# Designing a minibinder for a VbhA family antitoxin

The starting design is a 68-residue, three-helix minibinder that lies against a largely helical surface of its target, a VbhA family antitoxin from Bacteroidales.

Target sequence: MTIIKTQPHIDLDEYIRQGEPSQKEKASIWQTAIGLQAVDGLHTSEYLRDTACKHIEGEIDIDEARELIRSYYQSKTLREPDDEEKQEADNVSANITKILSSQTLDFSTGDLLAELI

Starting design: PSLMEELVRLYREVVERYRRGEMSEEVFERLMFLLITALAARSYPRIMKRALRRIRRILEEIERRAAQ

Structure prediction before any mutation:
Amino acid sequence: MTIIKTQPHIDLDEYIRQGEPSQKEKASIWQTAIGLQAVDGLHTSEYLRDTACKHIEGEIDIDEARELIRSYYQSKTLREPDDEEKQEADNVSANITKILSSQTLDFSTGDLLAELI
Amino acid sequence: PSLMEELVRLYREVVERYRRGEMSEEVFERLMFLLITALAARSYPRIMKRALRRIRRILEEIERRAAQ
Repeated sequence: MTIIKTQPHIDLDEYIRQGEPSQKEKASIWQTAIGLQAVDGLHTSEYLRDTACKHIEGEIDIDEARELIRSYYQSKTLREPDDEEKQEADNVSANITKILSSQTLDFSTGDLLAELI
Repeated sequence: PSLMEELVRLYREVVERYRRGEMSEEVFERLMFLLITALAARSYPRIMKRALRRIRRILEEIERRAAQ
């Protein structure tokens, strides 16, 4: 019997379809955050997607994910040259994910944005 | 006024109009995601300004339709 080694990352759609409930919730939030950047024509990096997968799998929390993204853009040795233009979209996506994750939120009441101001 | 001051004013207007029944759930959700984007982009003025402008345009359209 051969154990098939899968790729280290599963695309967000796969987590949404096949993940455990907490993974589905996290992946849906990340996909929303990334989609909000795509509406503006902004693209996120592969590093962001890899970091999102670590968060979805429970390896890191959202604050650790945000720090990894920040550090990635400070690093000359880790940062892919083509990712420089994606820094804003990556950081905004992670910030949106934190906002949406930190609240079991009924945005219809409108009371909760004040905590982040 | 600063971008953050503008964000707070628009947020309060969106909530007030929603509580008065002046927008659909779909429009309210769309405006809330734009407000979240603007807040999340606090350090990125280009993205923040664009999100705030989009919020303002939607609110202006709501106001114009109400005036007809």

The binder's second helix presents F33, I36, L39 and A40 to a hydrophobic patch that includes target L36, I96, I99, L100 and L116. To one side, binder Y11 in the first helix hydrogen bonds to the backbone of target G110. To the other, binder loop residue Y44 and third-helix I47 meet target E88 and V92, while binder R46 and R54 form salt bridges with target E88 and D40, respectively.

All structures and binding outcomes here come from computation, and none has been measured. Each trial makes one substitution in the parent, the best design up to that point, and is compared with it.

## Trial 1: F33L

F33L is predicted to improve binding. In the binder's second helix, phenylalanine rests against target T32, L36 and L100, whereas leucine keeps only L36. The shorter reach does not explain the gain, though a smaller hydrophobic side chain may let the helix settle more comfortably. L33 is carried forward.

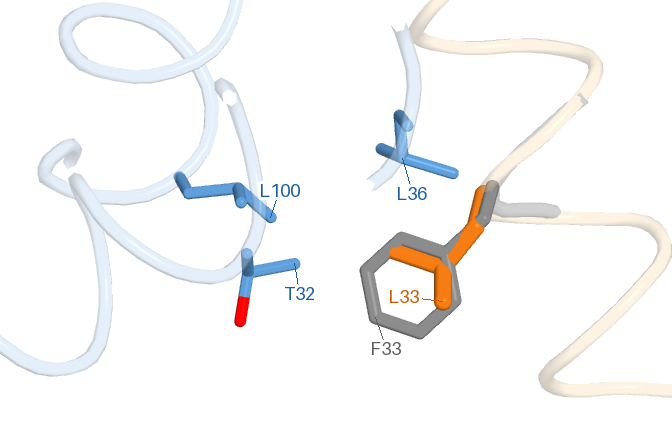
F33L beside target T32, L36 and L100, with the old side chain in gray, the new one in orange and target residues in blue. Only one of the repeated predictions is pictured each time, with dashes for its possible hydrogen bonds; the text goes by what most predictions agree on, which may be fewer bonds.

## Trial 2: A40D

A40D is predicted to destabilize the complex severely. This second-helix alanine fits against target N95 and I96, close enough for its backbone to hydrogen bond to N95. With aspartate, the model finds no reliable binding arrangement. A larger, charged group probably cannot enter this tight spot or recover the cost of shedding its water. A40 stays.

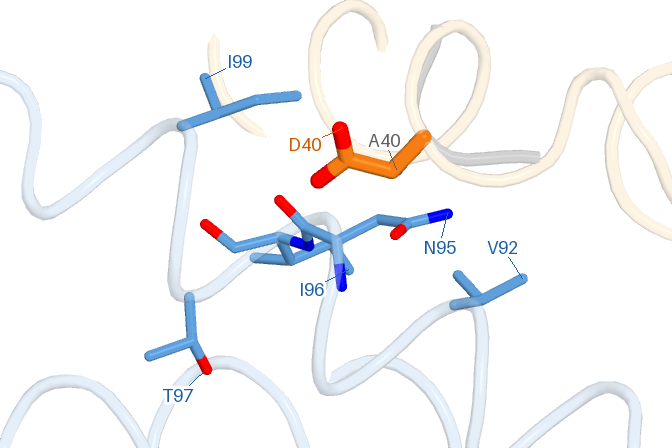
A40D overlaid on the parent's pose, near target V92, N95, I96, T97 and I99.

## Trial 3: I36L

With I36L, the design is less likely to bind, by the model. Isoleucine in the middle of the second helix contacts target I96, I99 and F107, but the leucine variant cannot be placed with confidence. The two residues are equal in size and similarly hydrophobic, so branching may matter here: isoleucine forks nearer the backbone. The parent keeps I36.

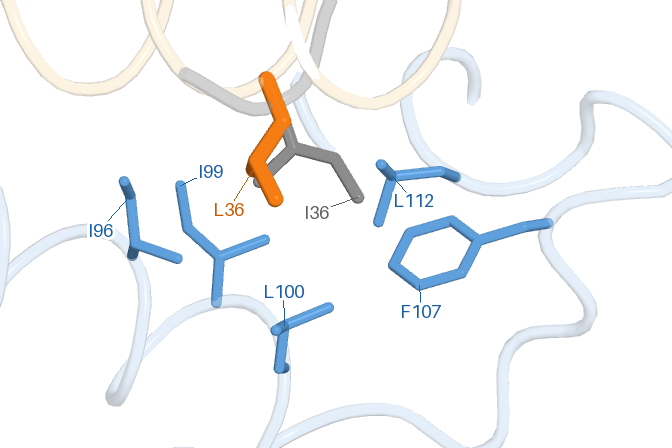
I36L among target I96, I99, L100, F107 and L112.

## Trial 4: R19S

R19S leaves predicted binding about the same. The parent's first-helix arginine hydrogen bonds to the backbone of target T109, while serine makes no lasting contact. Elsewhere, binder M4 and L7 come to rest on target L116. Either the lost bond matters little or the new packing offsets it. R19 is retained.

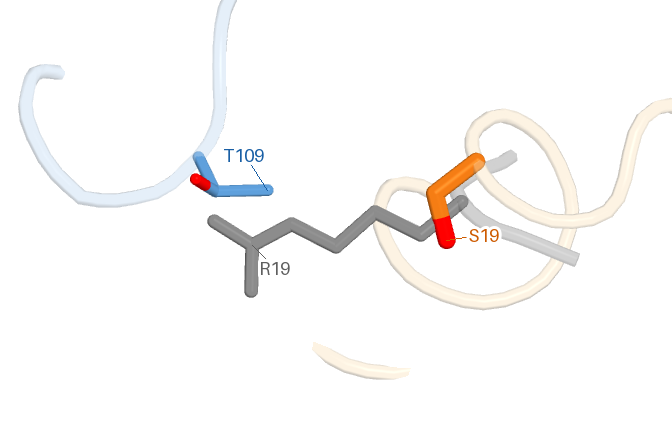
R19S near target T109.

## Trial 5: M32V

By the score, M32V is level with the parent. Methionine in the second helix touches target F107, and valine keeps that contact while adding L112. Either hydrophobic residue seems adequate here, and the added contact brings no evident benefit. M32 remains.

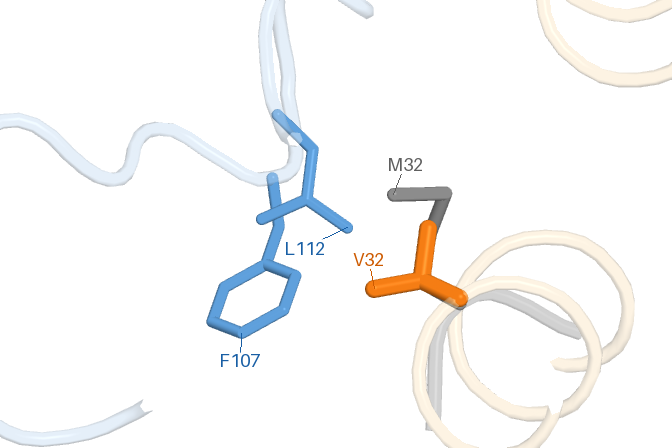
M32V beside target F107 and L112.

## Trial 6: T37V

T37V is predicted to impair binding. Threonine in the second helix lies against target I96, whereas valine contacts target L36 instead. The swap replaces a hydroxyl with a methyl and hardly changes the shape. Losing I96 may be the cost, and extra hydrophobicity does not appear to compensate. T37 is kept.

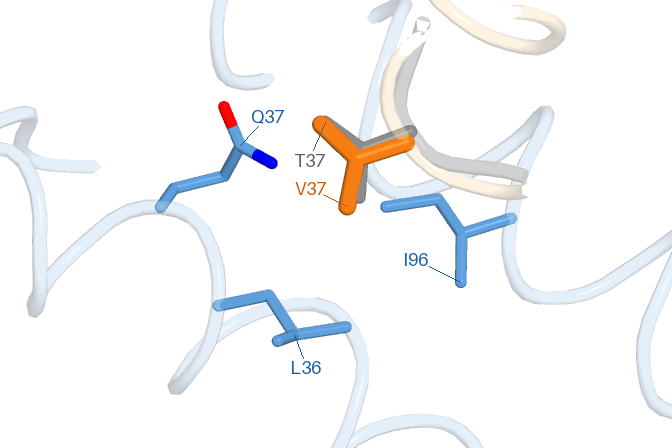
T37V near target L36, Q37 and I96.

## Trial 7: I47V

The I47V variant is inferior by the score. From the third helix, isoleucine spans target L42, E88 and V92. Valine, one carbon smaller, reaches only E88. Binder R50 gains a salt bridge with target D40, but this apparently cannot replace the hydrophobic packing. The parent retains I47.

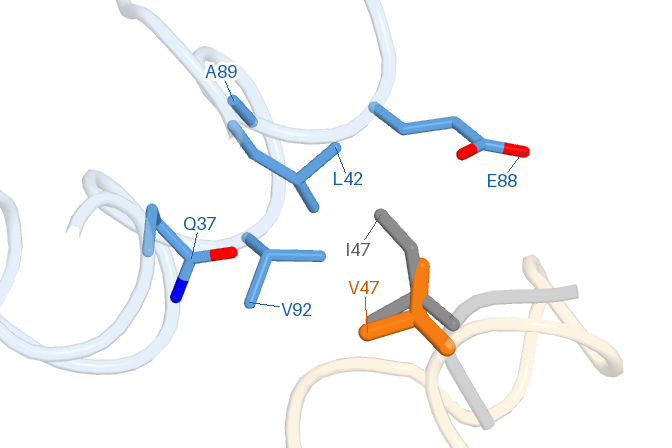
I47V with target Q37, L42, E88, A89 and V92.

## Trial 8: L39Y

L39Y is predicted to stabilize the complex. Both residues lie against target I99 and L116 from the second helix, and binder Y18 now also touches target S108. The broad tyrosine ring may cover the same hydrophobic partners more fully, although the change at Y18 could contribute. Y39 joins the parent.

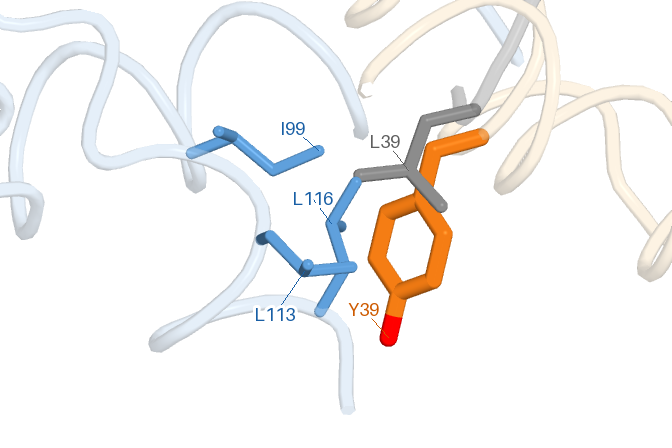
L39Y beside target I99, L113 and L116.

## Trial 9: Y44H

Y44H makes the design far less likely to bind, by the model. Tyrosine in the loop between the second and third helices lies across target E88, N91 and V92. The histidine variant has no dependable modelled position on the target. Its smaller, more polar ring probably cannot cover that surface as well. Y44 stays.

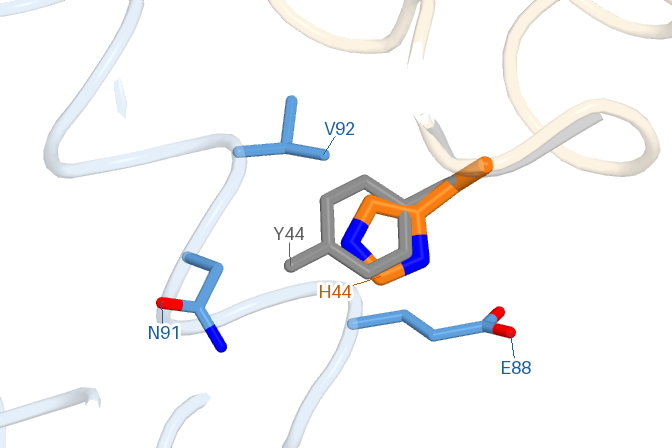
Y44H superimposed on the parent's pose, near target E88, N91 and V92.

## Trial 10: I36V

I36V is predicted to impair binding sharply. In this parent, isoleucine contacts target I96, I99, F107 and L112. Valine keeps all but L112, and binder F28 also loses touch with target S108. Shortening this central side chain may loosen the packing in these particular surroundings, though the visible changes are modest for so large a drop. I36 is retained.

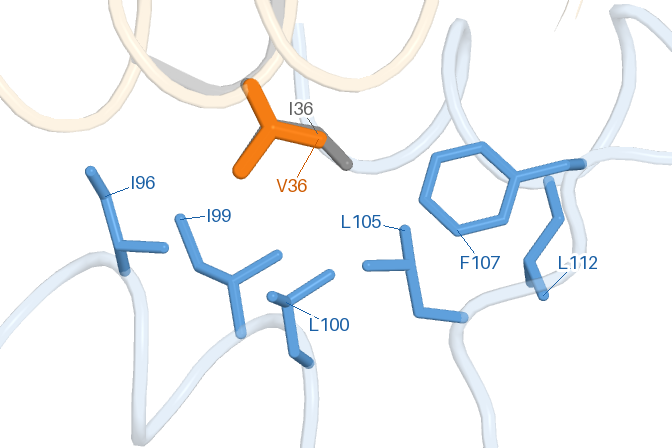
I36V among target I96, I99, L100, L105, F107 and L112.

## Trial 11: F28Y

F28Y is superior by the score. Early in the second helix, phenylalanine touches target F107, S108 and G110. Tyrosine keeps only F107 but also hydrogen bonds to its backbone. Meanwhile, binder L33 picks up target L100, and binder Y18 leaves target S108. The added hydroxyl plausibly helps by anchoring the ring to the target's main chain. Y28 is carried forward.

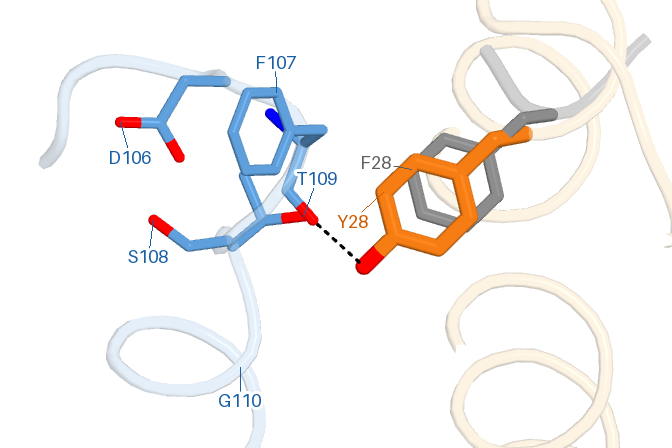
F28Y alongside target D106, F107, S108, T109 and G110.

## Trial 12: E29R

E29R is predicted to improve binding. Neither glutamate nor arginine at this second-helix position has a persistent contact with the target, so contacts do not account for the result. The target is acidic overall, and reversing a negative charge may make the electrostatics more favorable at a distance. R29 enters the parent.

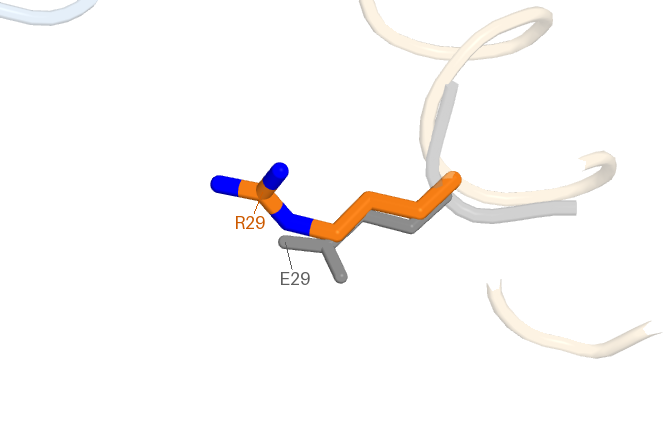
E29R, with no target residue close enough to be drawn.

## Trial 13: I36Y

I36Y is predicted to destabilize the complex greatly. The parent's isoleucine now contacts target I99 and L112. Tyrosine keeps those, adds L100, T109 and L113, and hydrogen bonds to the T109 backbone. Despite this wider reach, the bulky ring may distort the fit of the second helix, a reminder that more contacts need not mean a better interface. I36 stays.

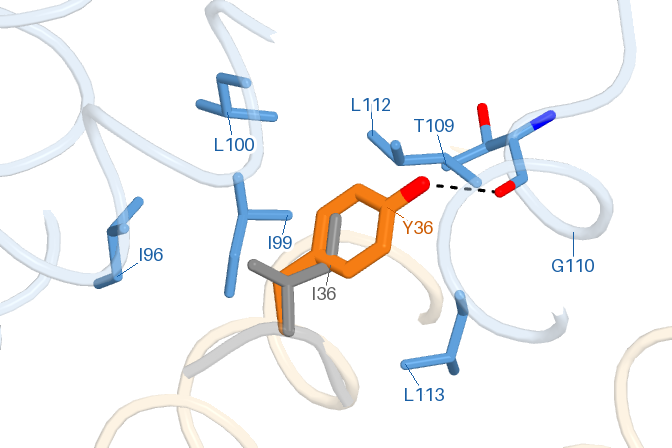
I36Y among target I96, I99, L100, T109, G110, L112 and L113.

## Trial 14: L35V

L35V has essentially no effect on predicted binding. Leucine and valine both touch target L113 from the second helix, suggesting that the smaller hydrophobic residue is enough to maintain this contact. The parent keeps L35.

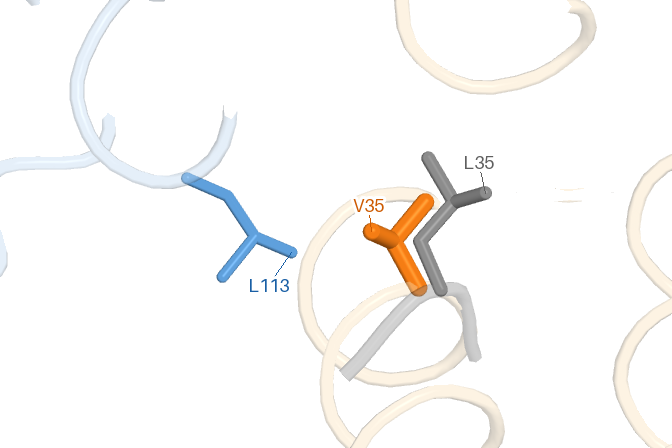
L35V beside target L113.

## Trial 15: I36V

I36V, made in the parent that now carries Y28 and R29, comes out about even by the score. Isoleucine contacts target I99 and L112, while valine meets I96, I99 and L100. Valine again lacks L112, so that loss alone cannot explain the large penalty in trial 10. The intervening substitutions may make the interface more tolerant, but their roles are not separated. I36 remains.

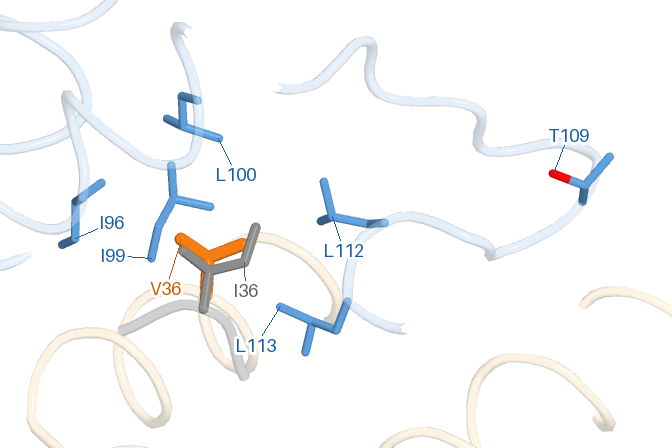
I36V with target I96, I99, L100, T109, L112 and L113.

## Trial 16: E25D

Predicted binding is about unchanged with E25D. Neither residue engages the target consistently from this early part of the second helix. The substitution shortens the side chain and preserves its charge, so it probably alters little that the target encounters. E25 is kept.

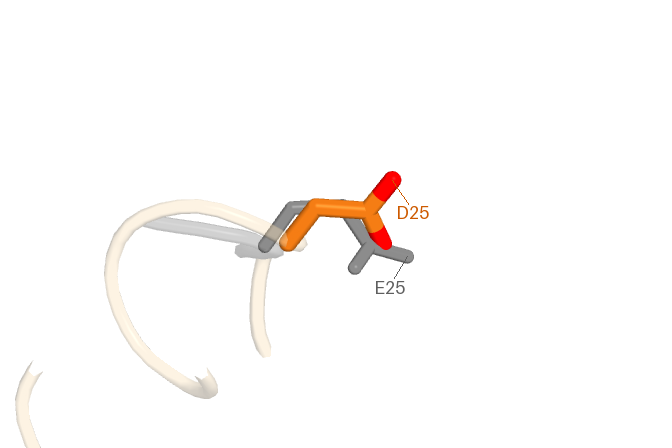
E25D, with no target residue near enough to show.

## The final design

The best design overall is the one from trial 12, carrying F28Y, E29R, F33L and L39Y. It is predicted to bind far better than the starting design, and its interface is modelled with confidence.

Final design: PSLMEELVRLYREVVERYRRGEMSEEVYRRLMLLLITAYAARSYPRIMKRALRRIRRILEEIERRAAQ

In this complex, binder Y28 hydrogen bonds to the backbone of target G110 rather than F107, and binder Y39 hydrogen bonds to the backbone of target L116. Binder M4 and V8 rest against target I117.

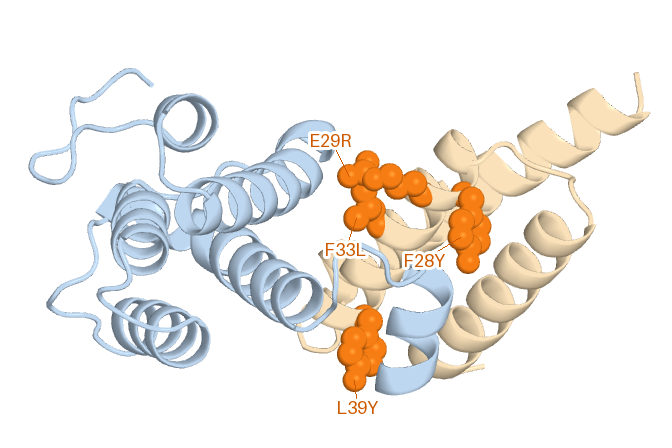
The whole final complex, with the target in pale blue, the binder in pale orange and side chains that differ from the start as orange spheres.

## What this target wants

The predictions favor a closely fitted second helix over target I96, I99, L100 and L112. On the binder, that means leucine over phenylalanine at 33, threonine over valine at 37, and a small, uncharged alanine at 40. Isoleucine is the most dependable choice at 36, where valine is tolerated in only one of the backgrounds tried.

Around this core, the model favors binder tyrosines at 28 and 39, which can reach the target's backbone, and at 44, which covers target E88, N91 and V92. Binder position 47 is best served by isoleucine's reach to target L42 and V92. Arginine is preferred to glutamate at 29 even without direct contact, while binder positions 19, 25, 32 and 35 accept the substitutions tried.

The predictions argue against aspartate at 40, histidine at 44, valine at 47, and leucine or tyrosine at 36. They favor matching each side chain to the space available over simply adding contacts.